The binder covers a largely hydrophobic surface of an antibiotic biosynthesis monooxygenase from Phnomibacter, where several helices flank the exposed face of a β-sheet. Aromatic and aliphatic side chains make up much of this site, with histidines and charged residues around it.

Target sequence: MQPLTRVVKLTLMPEHIEAFRQIFQEHKQHIAAFEGCLELNAYQDNQEPHVFFTISRWSHTQALDNYRYSEFFKLLWSRVKPMFAAKAVAHSMTVV

Starting binder: SEEAAERRLGLLAIAFAANMPPGFADDDDDDDSAYAKLSEEEREELRRRFMRSMRRFMRYLREYARELEREERRRRRKKKKQ

Backbone model:
Amino acid sequence: MQPLTRVVKLTLMPEHIEAFRQIFQEHKQHIAAFEGCLELNAYQDNQEPHVFFTISRWSHTQALDNYRYSEFFKLLWSRVKPMFAAKAVAHSMTVV
Amino acid sequence: SEEAAERRLGLLAIAFAANMPPGFADDDDDDDSAYAKLSEEEREELRRRFMRSMRRFMRYLREYARELEREERRRRRKKKKQ
């Protein structure tokens, strides 16, 4: 079993900065309770405070093509898309 | 106030979605190669585990929405006492 590291860059509209910090801190344990997640932290960029990074570690790959295109994901993203100032970017990586 | 509750719910959904690989960005083709090496039974087991996590997340969101409604009712009662 080979662990993976995942980094997600979130670029939020500035009016959401304080609320996002509070929400992540308040709910971190439940966010991290997703199956396969070993570790999760969120970080705020010191130069661009509306930019956040999440870094997580996973026990295995969870690339599930069917879940990418589910109706649920489509609905979720349509609802929250206006809260972003730029498209979210994600990378899955292996320790060298 | 009601808009503030919607904002908090949306931000929680963003935090959950950001932690769900790989559904957040479309450019992660490399993740599929590790998944493709699994047997059909292993892939189906991962799908079942993923769907359990999704159902748990949806329940948590609904409970949080109810909590925000309770907070709003308490704030209205407090203001009426003034």

The binder's first helix lies along the target's Phe20, Ile23, Ile31 and Met83. The following loop reaches the target's Trp58, and the third helix crosses its Phe34 and Phe72. All structures here are computed, so every effect on binding is a prediction and not a measurement. Each mutant is compared with the reference, the best design so far, which is initially the starting binder. Replacements are always in the binder.

The first mutant has proline in place of Ala13, isoleucine in place of Ala18 and glutamate in place of Asp28. It is a much poorer predicted binder, with no reliable placement on the target. Ala18 normally rests against the target's Val8 and Leu10, while the other two positions only graze the surface. Isoleucine may crowd the sheet and proline may disrupt the first helix, but their effects cannot be separated.

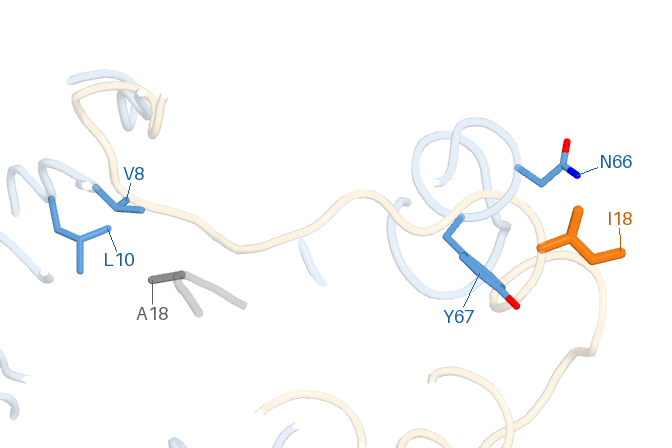
Isoleucine in place of Ala18, overlaid on the reference pose near target Val8 and Leu10, with the old side chain gray, the new one orange and target residues blue. Only one of the repeated predictions is pictured each time, with dashes for its possible hydrogen bonds; some don't hold up in repeat predictions, and the text doesn't count them.

Phenylalanine in place of Arg47, with alanine in place of Arg49, is predicted to diminish binding. In the third helix, Phe47 finds new contacts with the target's Arg68 and Tyr69, but Ala49 cannot keep arginine's salt bridge to target Glu35. The binder's Phe16 and Asn19 also lose touch with target Ile31, so the added aromatic contact apparently fails to offset the losses.

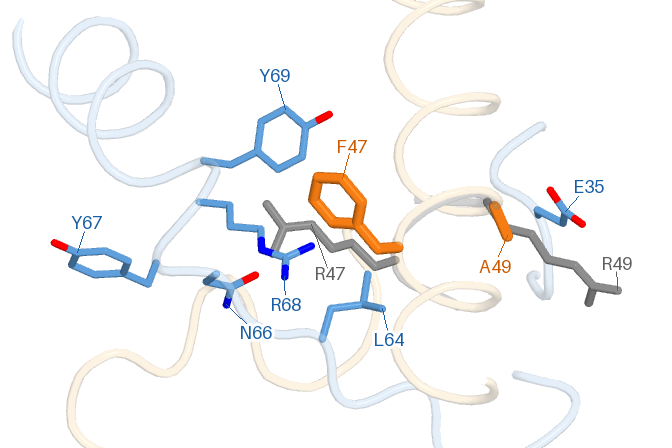
Phenylalanine in place of Arg47 and alanine in place of Arg49, with target Glu35, Arg68 and Tyr69.

With valine in place of Leu12, serine in place of Pro21 and methionine in place of Phe24, the design is expected to be a weaker binder. The shorter Val12 retains the target's Ile23 and His27 but misses its Ile31. In the loop, Ser21 trades contacts with target Trp58 and Gln62 for Phe73 and a backbone hydrogen bond to Arg6, while Met24 reaches target Trp77. The binder shifts, and its looser hold around target Ile31 may contribute.

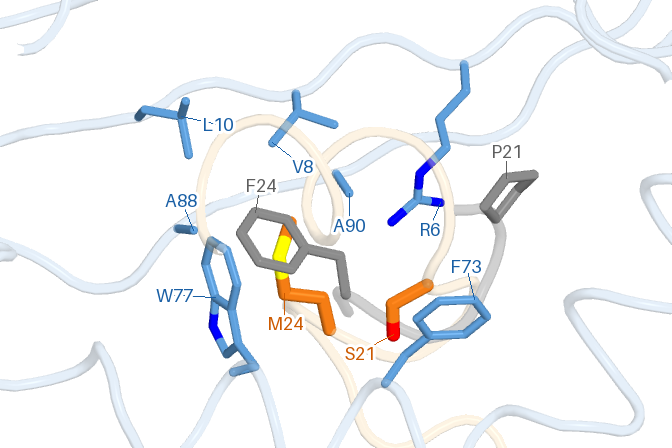
Methionine in place of Phe24 and serine in place of Pro21, with target Arg6, Phe73 and Trp77.

Glutamine in place of Leu12, tyrosine in place of Arg47 and glutamate in place of Arg49 are together predicted to be strongly deleterious. No dependable complex emerges. Plausibly, glutamine is too polar to sit between the target's Ile23 and Ile31, and Glu49 repels target Glu35, formerly a salt-bridge partner. Position 47 has no stable contact to lose.

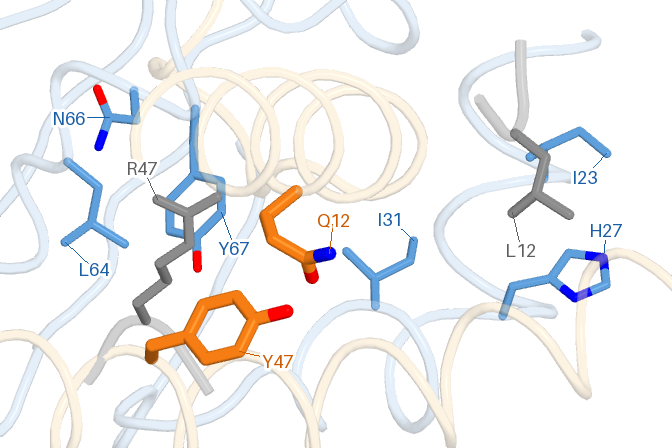
Tyrosine in place of Arg47 and glutamine in place of Leu12, overlaid on the reference pose with target Ile23, Ile31 and Leu64.

Another mutant carries aspartate in place of Arg8, arginine in place of Phe16 and asparagine in place of Asp31. It is expected to be a far weaker binder, and its position on the target is uncertain. In the reference, Arg8 leans on target Ile23, Phe16 covers target His30 and Ile31, and Asp31 has no lasting partner. Exchanging an interface ring for a charge is one likely cost.

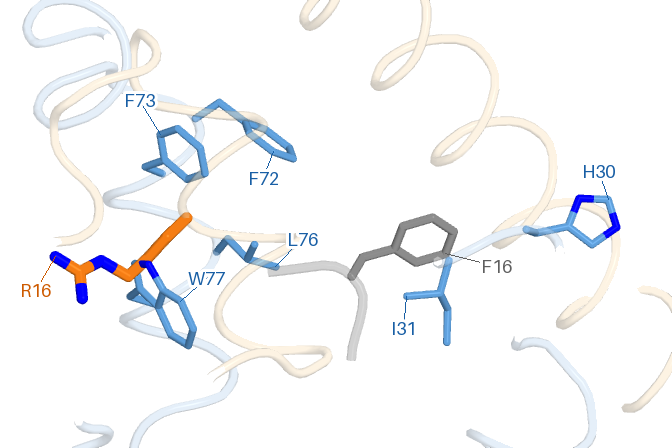
Arginine in place of Phe16, overlaid on the reference pose beside target His30 and Ile31.

Alanine in place of Leu46 is predicted to be neutral, and the reference stays unchanged. This third-helix position gives up its contact with the target's His60 and merely brushes its Ala63. The salt bridge between binder Arg49 and target Glu35 also disappears, while small contacts form elsewhere. Neither the leucine nor that bridge seems indispensable.

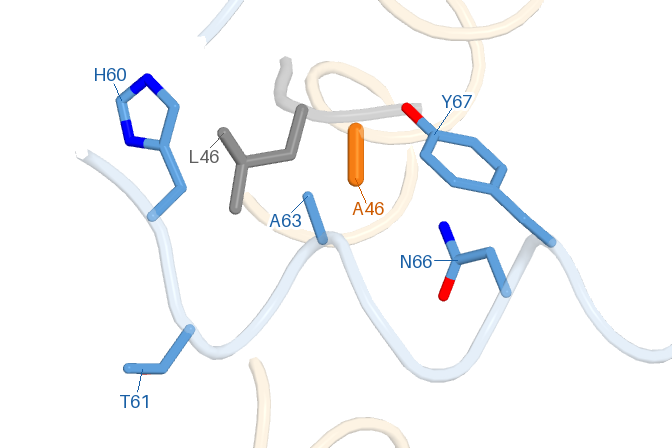
Alanine in place of Leu46, near target His60 and Ala63.

Leucine in place of Phe24, combined with alanine in place of Ser53, gives a poorer predicted binder. Ala53 still meets the target's Phe34 but lacks the hydroxyl that bonds to the backbone of target Glu35. Leu24 loses only a marginal contact with target Arg6. The missing hydrogen bond is a reasonable explanation, although a change in loop shape could also matter.

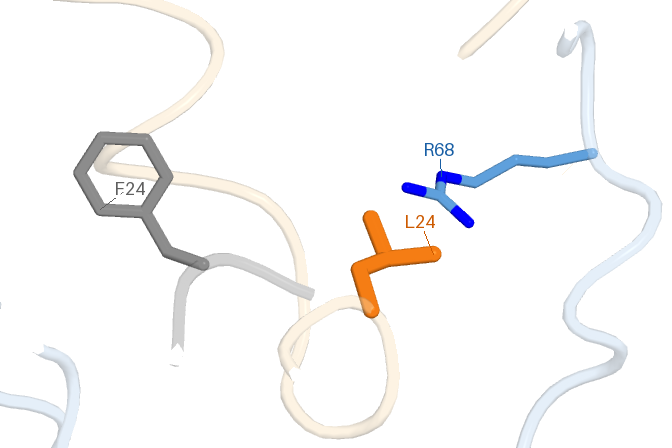
Leucine in place of Phe24, with the earlier binder overlaid on the new pose and target Arg68 drawn.

Tyrosine in place of Ala17 and glutamine in place of Tyr60 are predicted to diminish binding sharply, leaving no trustworthy pose. Ala17 faces the target's Trp77, where a rigid ring might not fit. Tyr60, in the third helix, lies against target His27 and His30 and hydrogen-bonds to the former. Glutamine can form hydrogen bonds but offers no comparable flat surface.

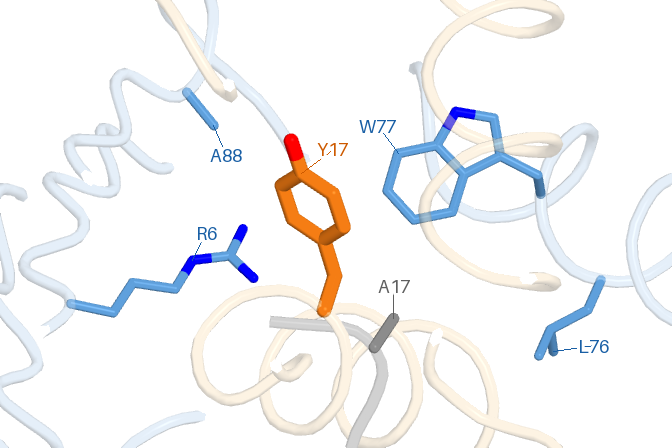
Tyrosine in place of Ala17, near target Leu76 and Trp77.

The mutant with lysine in place of Arg8, methionine in place of Ile14 and threonine in place of Tyr64 is a far poorer predicted binder. Its docking is unresolved. Ile14 normally nestles among the target's Leu10, Val80, Met83 and Phe84, a pocket that may prefer its branched shape. Threonine may also fall short of Tyr64's partner, target His27, and lysine may alter the contact with target Ile23.

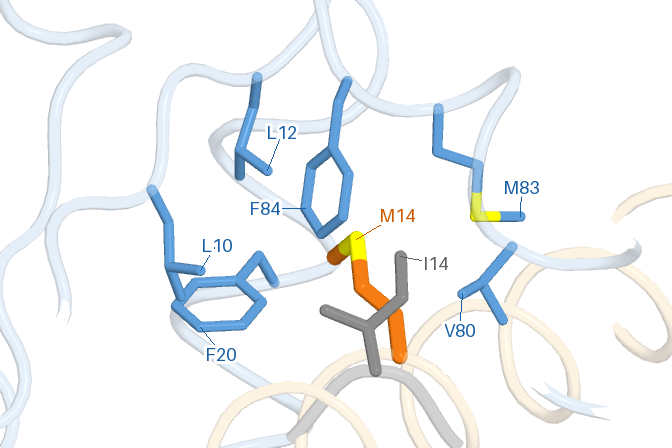
Methionine in place of Ile14, among target Leu10, Val80, Met83 and Phe84.

Proline in place of Met20, glutamate in place of Ala34 and glycine in place of Phe50 make for a much weaker expected binder, without a credible bound arrangement. Met20 and Phe50 both cover the target's Phe34, while Ala34, in the second helix, touches target Thr61. The combination removes considerable hydrophobic surface, and glycine may destabilize the third helix as well.

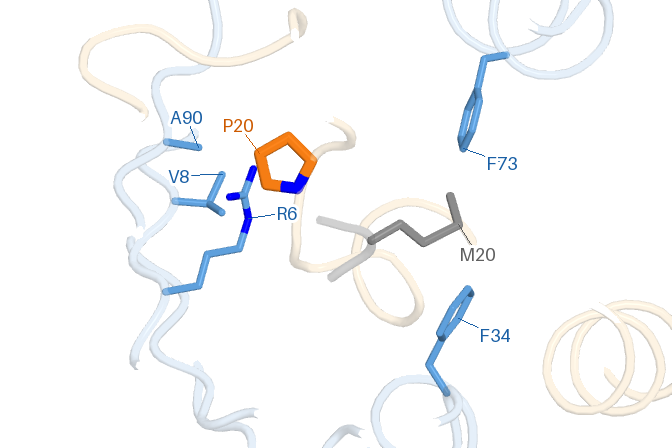
Proline in place of Met20, overlaid on the reference pose near target Phe34 and Phe73.

Methionine in place of Ala17, with phenylalanine in place of Pro21, is predicted to boost binding, and this mutant becomes the reference. Met17 contacts the target's Phe73 and Leu76, where alanine touches only Trp77. Phe21 leaves target Trp58 and Gln62 for Leu64 and Phe73, and its backbone bonds to target Arg6. Both replacements add nonpolar surface around target Phe73, and either could account for the gain.

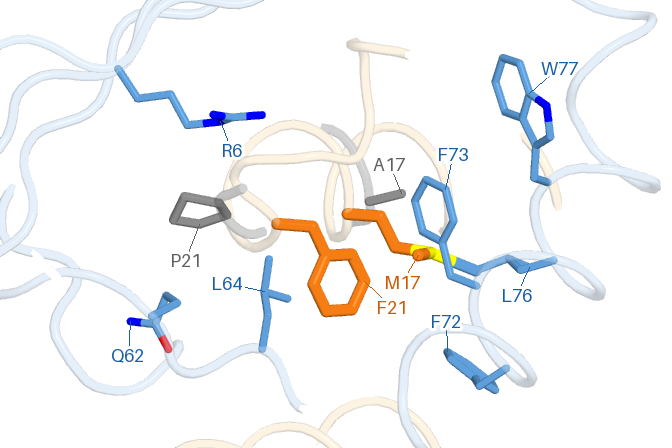
Phenylalanine in place of Pro21 and methionine in place of Ala17, with target Arg6, Leu64, Phe73 and Leu76.

Glutamate in place of Arg7 is predicted to be beneficial and is carried forward into a new reference. Near the start of the first helix, it preserves contacts with the target's His16 and Met83, reaches its Ala19 and adds a hydrogen bond to His16. Binder Arg8 also bonds to target Gln22. A carboxylate readily accepts a hydrogen bond from histidine, which probably explains the preference.

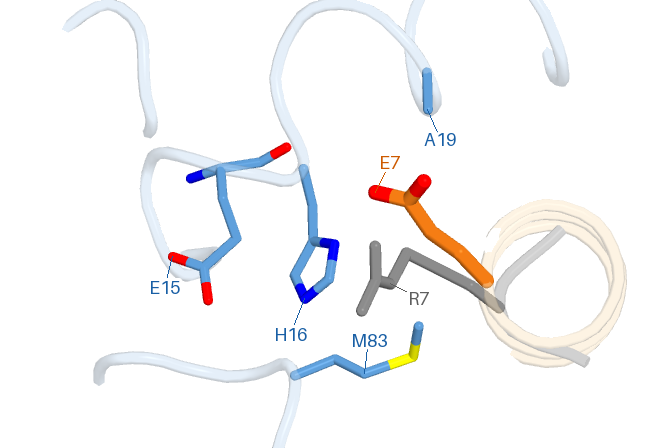
Glutamate in place of Arg7, with target His16, Ala19 and Met83.

Lysine in place of Glu6, along with arginine in place of Glu7, is predicted to be highly deleterious. Arg7 touches the target's His16 but loses the hydrogen bond and the contacts with its Ala19 and Met83. Deeper in the site, binder Ile14 separates from target Leu10. Position 6 makes no consistent contact with either side chain, though extra positive charge near the helix's amino terminus could add to the damage.

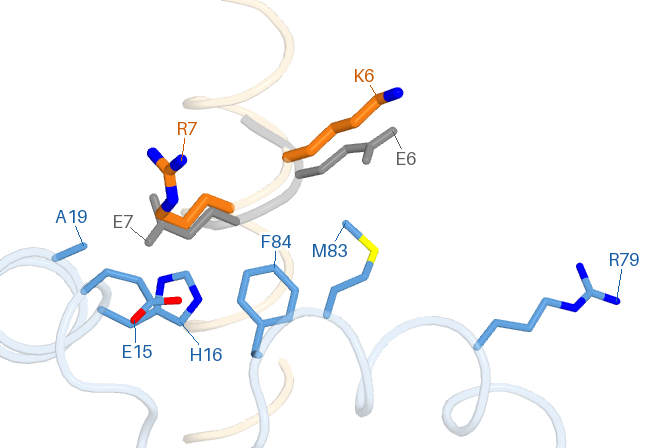
Arginine in place of Glu7 and lysine in place of Glu6, near target His16, Ala19 and Met83.

With phenylalanine in place of Leu12 as its only change, the mutant is expected to be a much weaker binder. The ring keeps the target's Ile23 and His27, but the pose moves and both Phe12 and binder Ala15 lose target Ile31. The earlier valine mutant loses the same contacts, suggesting that this spot needs leucine's size and shape as well as its hydrophobicity.

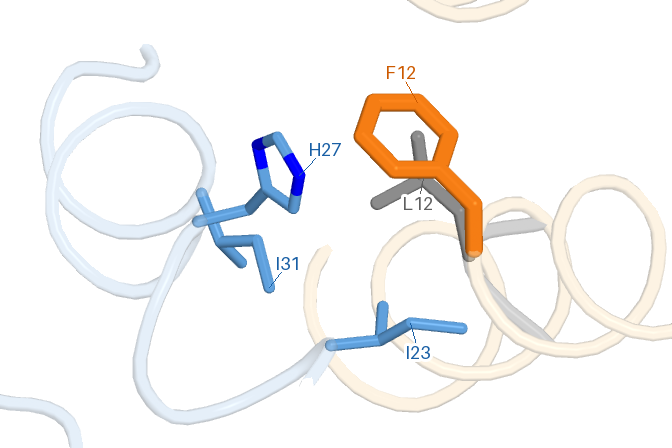
Phenylalanine in place of Leu12, beside target Ile23, His27 and Ile31.

Tyrosine in place of Leu11 and threonine in place of Met20 are predicted to diminish binding severely, and no convincing complex forms. Leu11 is enclosed by the target's His16, Ala19, Phe20, Ile23 and Met83, which may leave little room for a hydroxyl-bearing ring. In the loop, threonine offers less nonpolar surface to target Phe34 than methionine does.

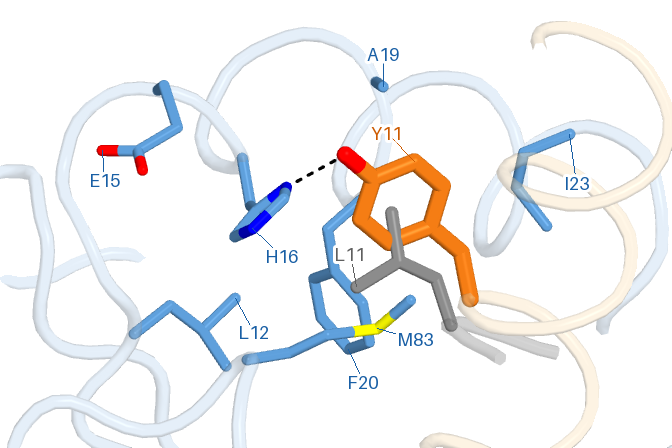
Tyrosine in place of Leu11, among target His16, Ala19, Phe20, Ile23 and Met83.

Serine in place of Asn19 yields a poorer predicted binder. Just past the first helix, asparagine hydrogen-bonds to the backbone of the target's Ile31 and touches its Leu40. Serine loses both interactions and instead bonds through its own backbone to target Trp58. Its side chain is probably too short to do the amide's job.

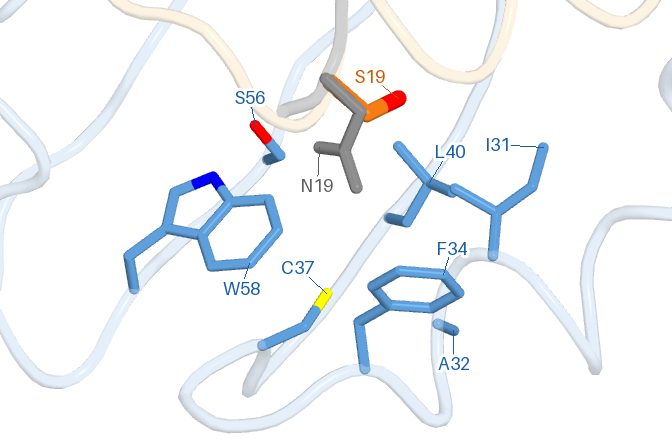
Serine in place of Asn19, with target Ile31, Leu40 and Trp58.

Serine in place of Ala25, paired with histidine in place of Arg49, is predicted to be deleterious. In the loop, Ser25 abandons alanine's contacts with the target's Ala88, Val89 and Ala90. His49 hydrogen-bonds to target Glu35 but no longer reaches target His60, to which arginine bonds in the reference. Either loss could be responsible.

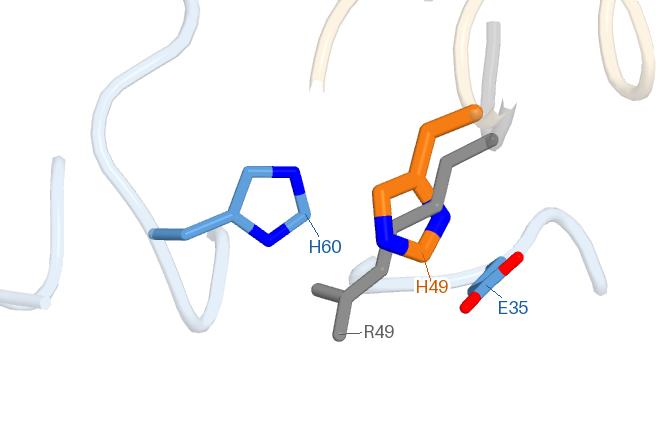
Histidine in place of Arg49, with target Glu35 and His60.

Proline in place of Phe21, arginine in place of Met51 and asparagine in place of Arg56 give a better predicted binder, which becomes the reference. The pose shifts, and the restored Pro21 rests on the target's Phe34, Trp58 and Gln62, giving up Phe73 and the backbone bond to Arg6. Binder Met20 takes over both of those interactions. Where Met51 has no regular partner, Arg51 forms a salt bridge with target Asp65, albeit close to the positive target Arg68. Asn56 drops a hydrogen bond to the backbone of target Ala33. The reseated loop and new bridge may outweigh these costs, but no replacement is tested alone.

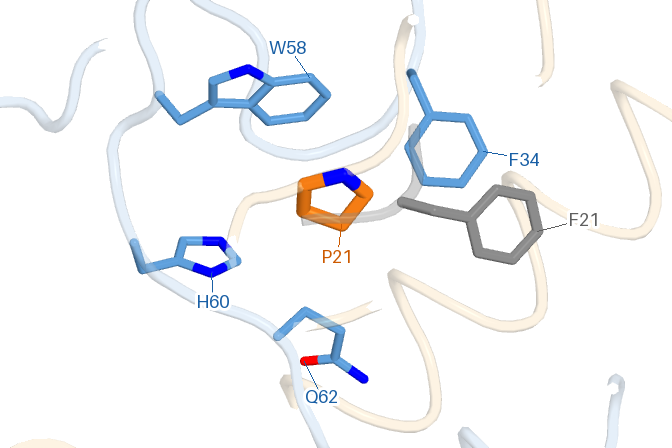
Proline in place of Phe21, with the earlier binder overlaid on the new pose near target Phe34, Trp58 and Gln62.

This mutant is the best design overall and a far better predicted binder than the start, with a confidently modelled interface. It differs from the start by Glu7, Met17, Arg51 and Asn56.

Final binder: SEEAAEERLGLLAIAFMANMPPGFADDDDDDDSAYAKLSEEEREELRRRFRRSMRNFMRYLREYARELEREERRRRRKKKKQ

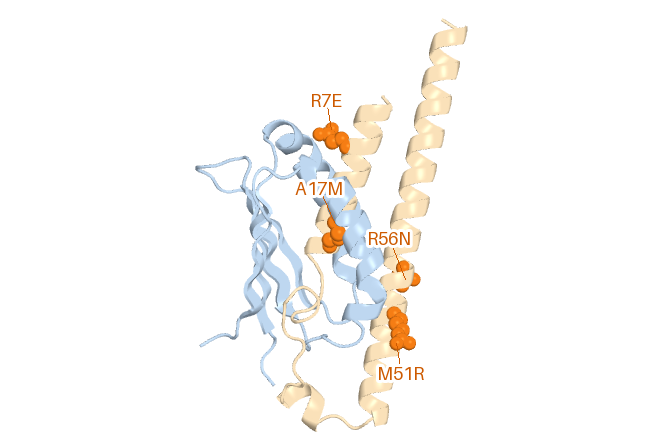
The whole final complex, with the target pale blue, the binder pale orange and side chains that differ from the start as orange spheres.

For this target, the predictions favor a closely fitted, hydrophobic first helix, with Leu11, Leu12, Ile14 and Phe16 forming its core and small alanines at positions 15 and 18. Methionine at 17 is compatible with the target's Phe73, Leu76 and Trp77. Binder Met20, Pro21 and Phe50 cover target Phe34, while Tyr60 and Tyr64 supply rings against target His27. Among polar groups, the clearest preferences are glutamate at 7, facing target His16, and asparagine at 19, reaching the backbone of target Ile31. Ser53 and Arg49 near target Glu35, and Arg51 beside target Asp65, have less direct support, as do most of the hydrophobic positions, which are changed only in combination or not at all.

The predictions argue most directly against phenylalanine at 12, serine at 19 and arginine at 7. More tentatively, they disfavor extra bulk at 11 and 18, charge at 16, proline within the first helix, and stripping hydrophobic cover from the target's Phe34.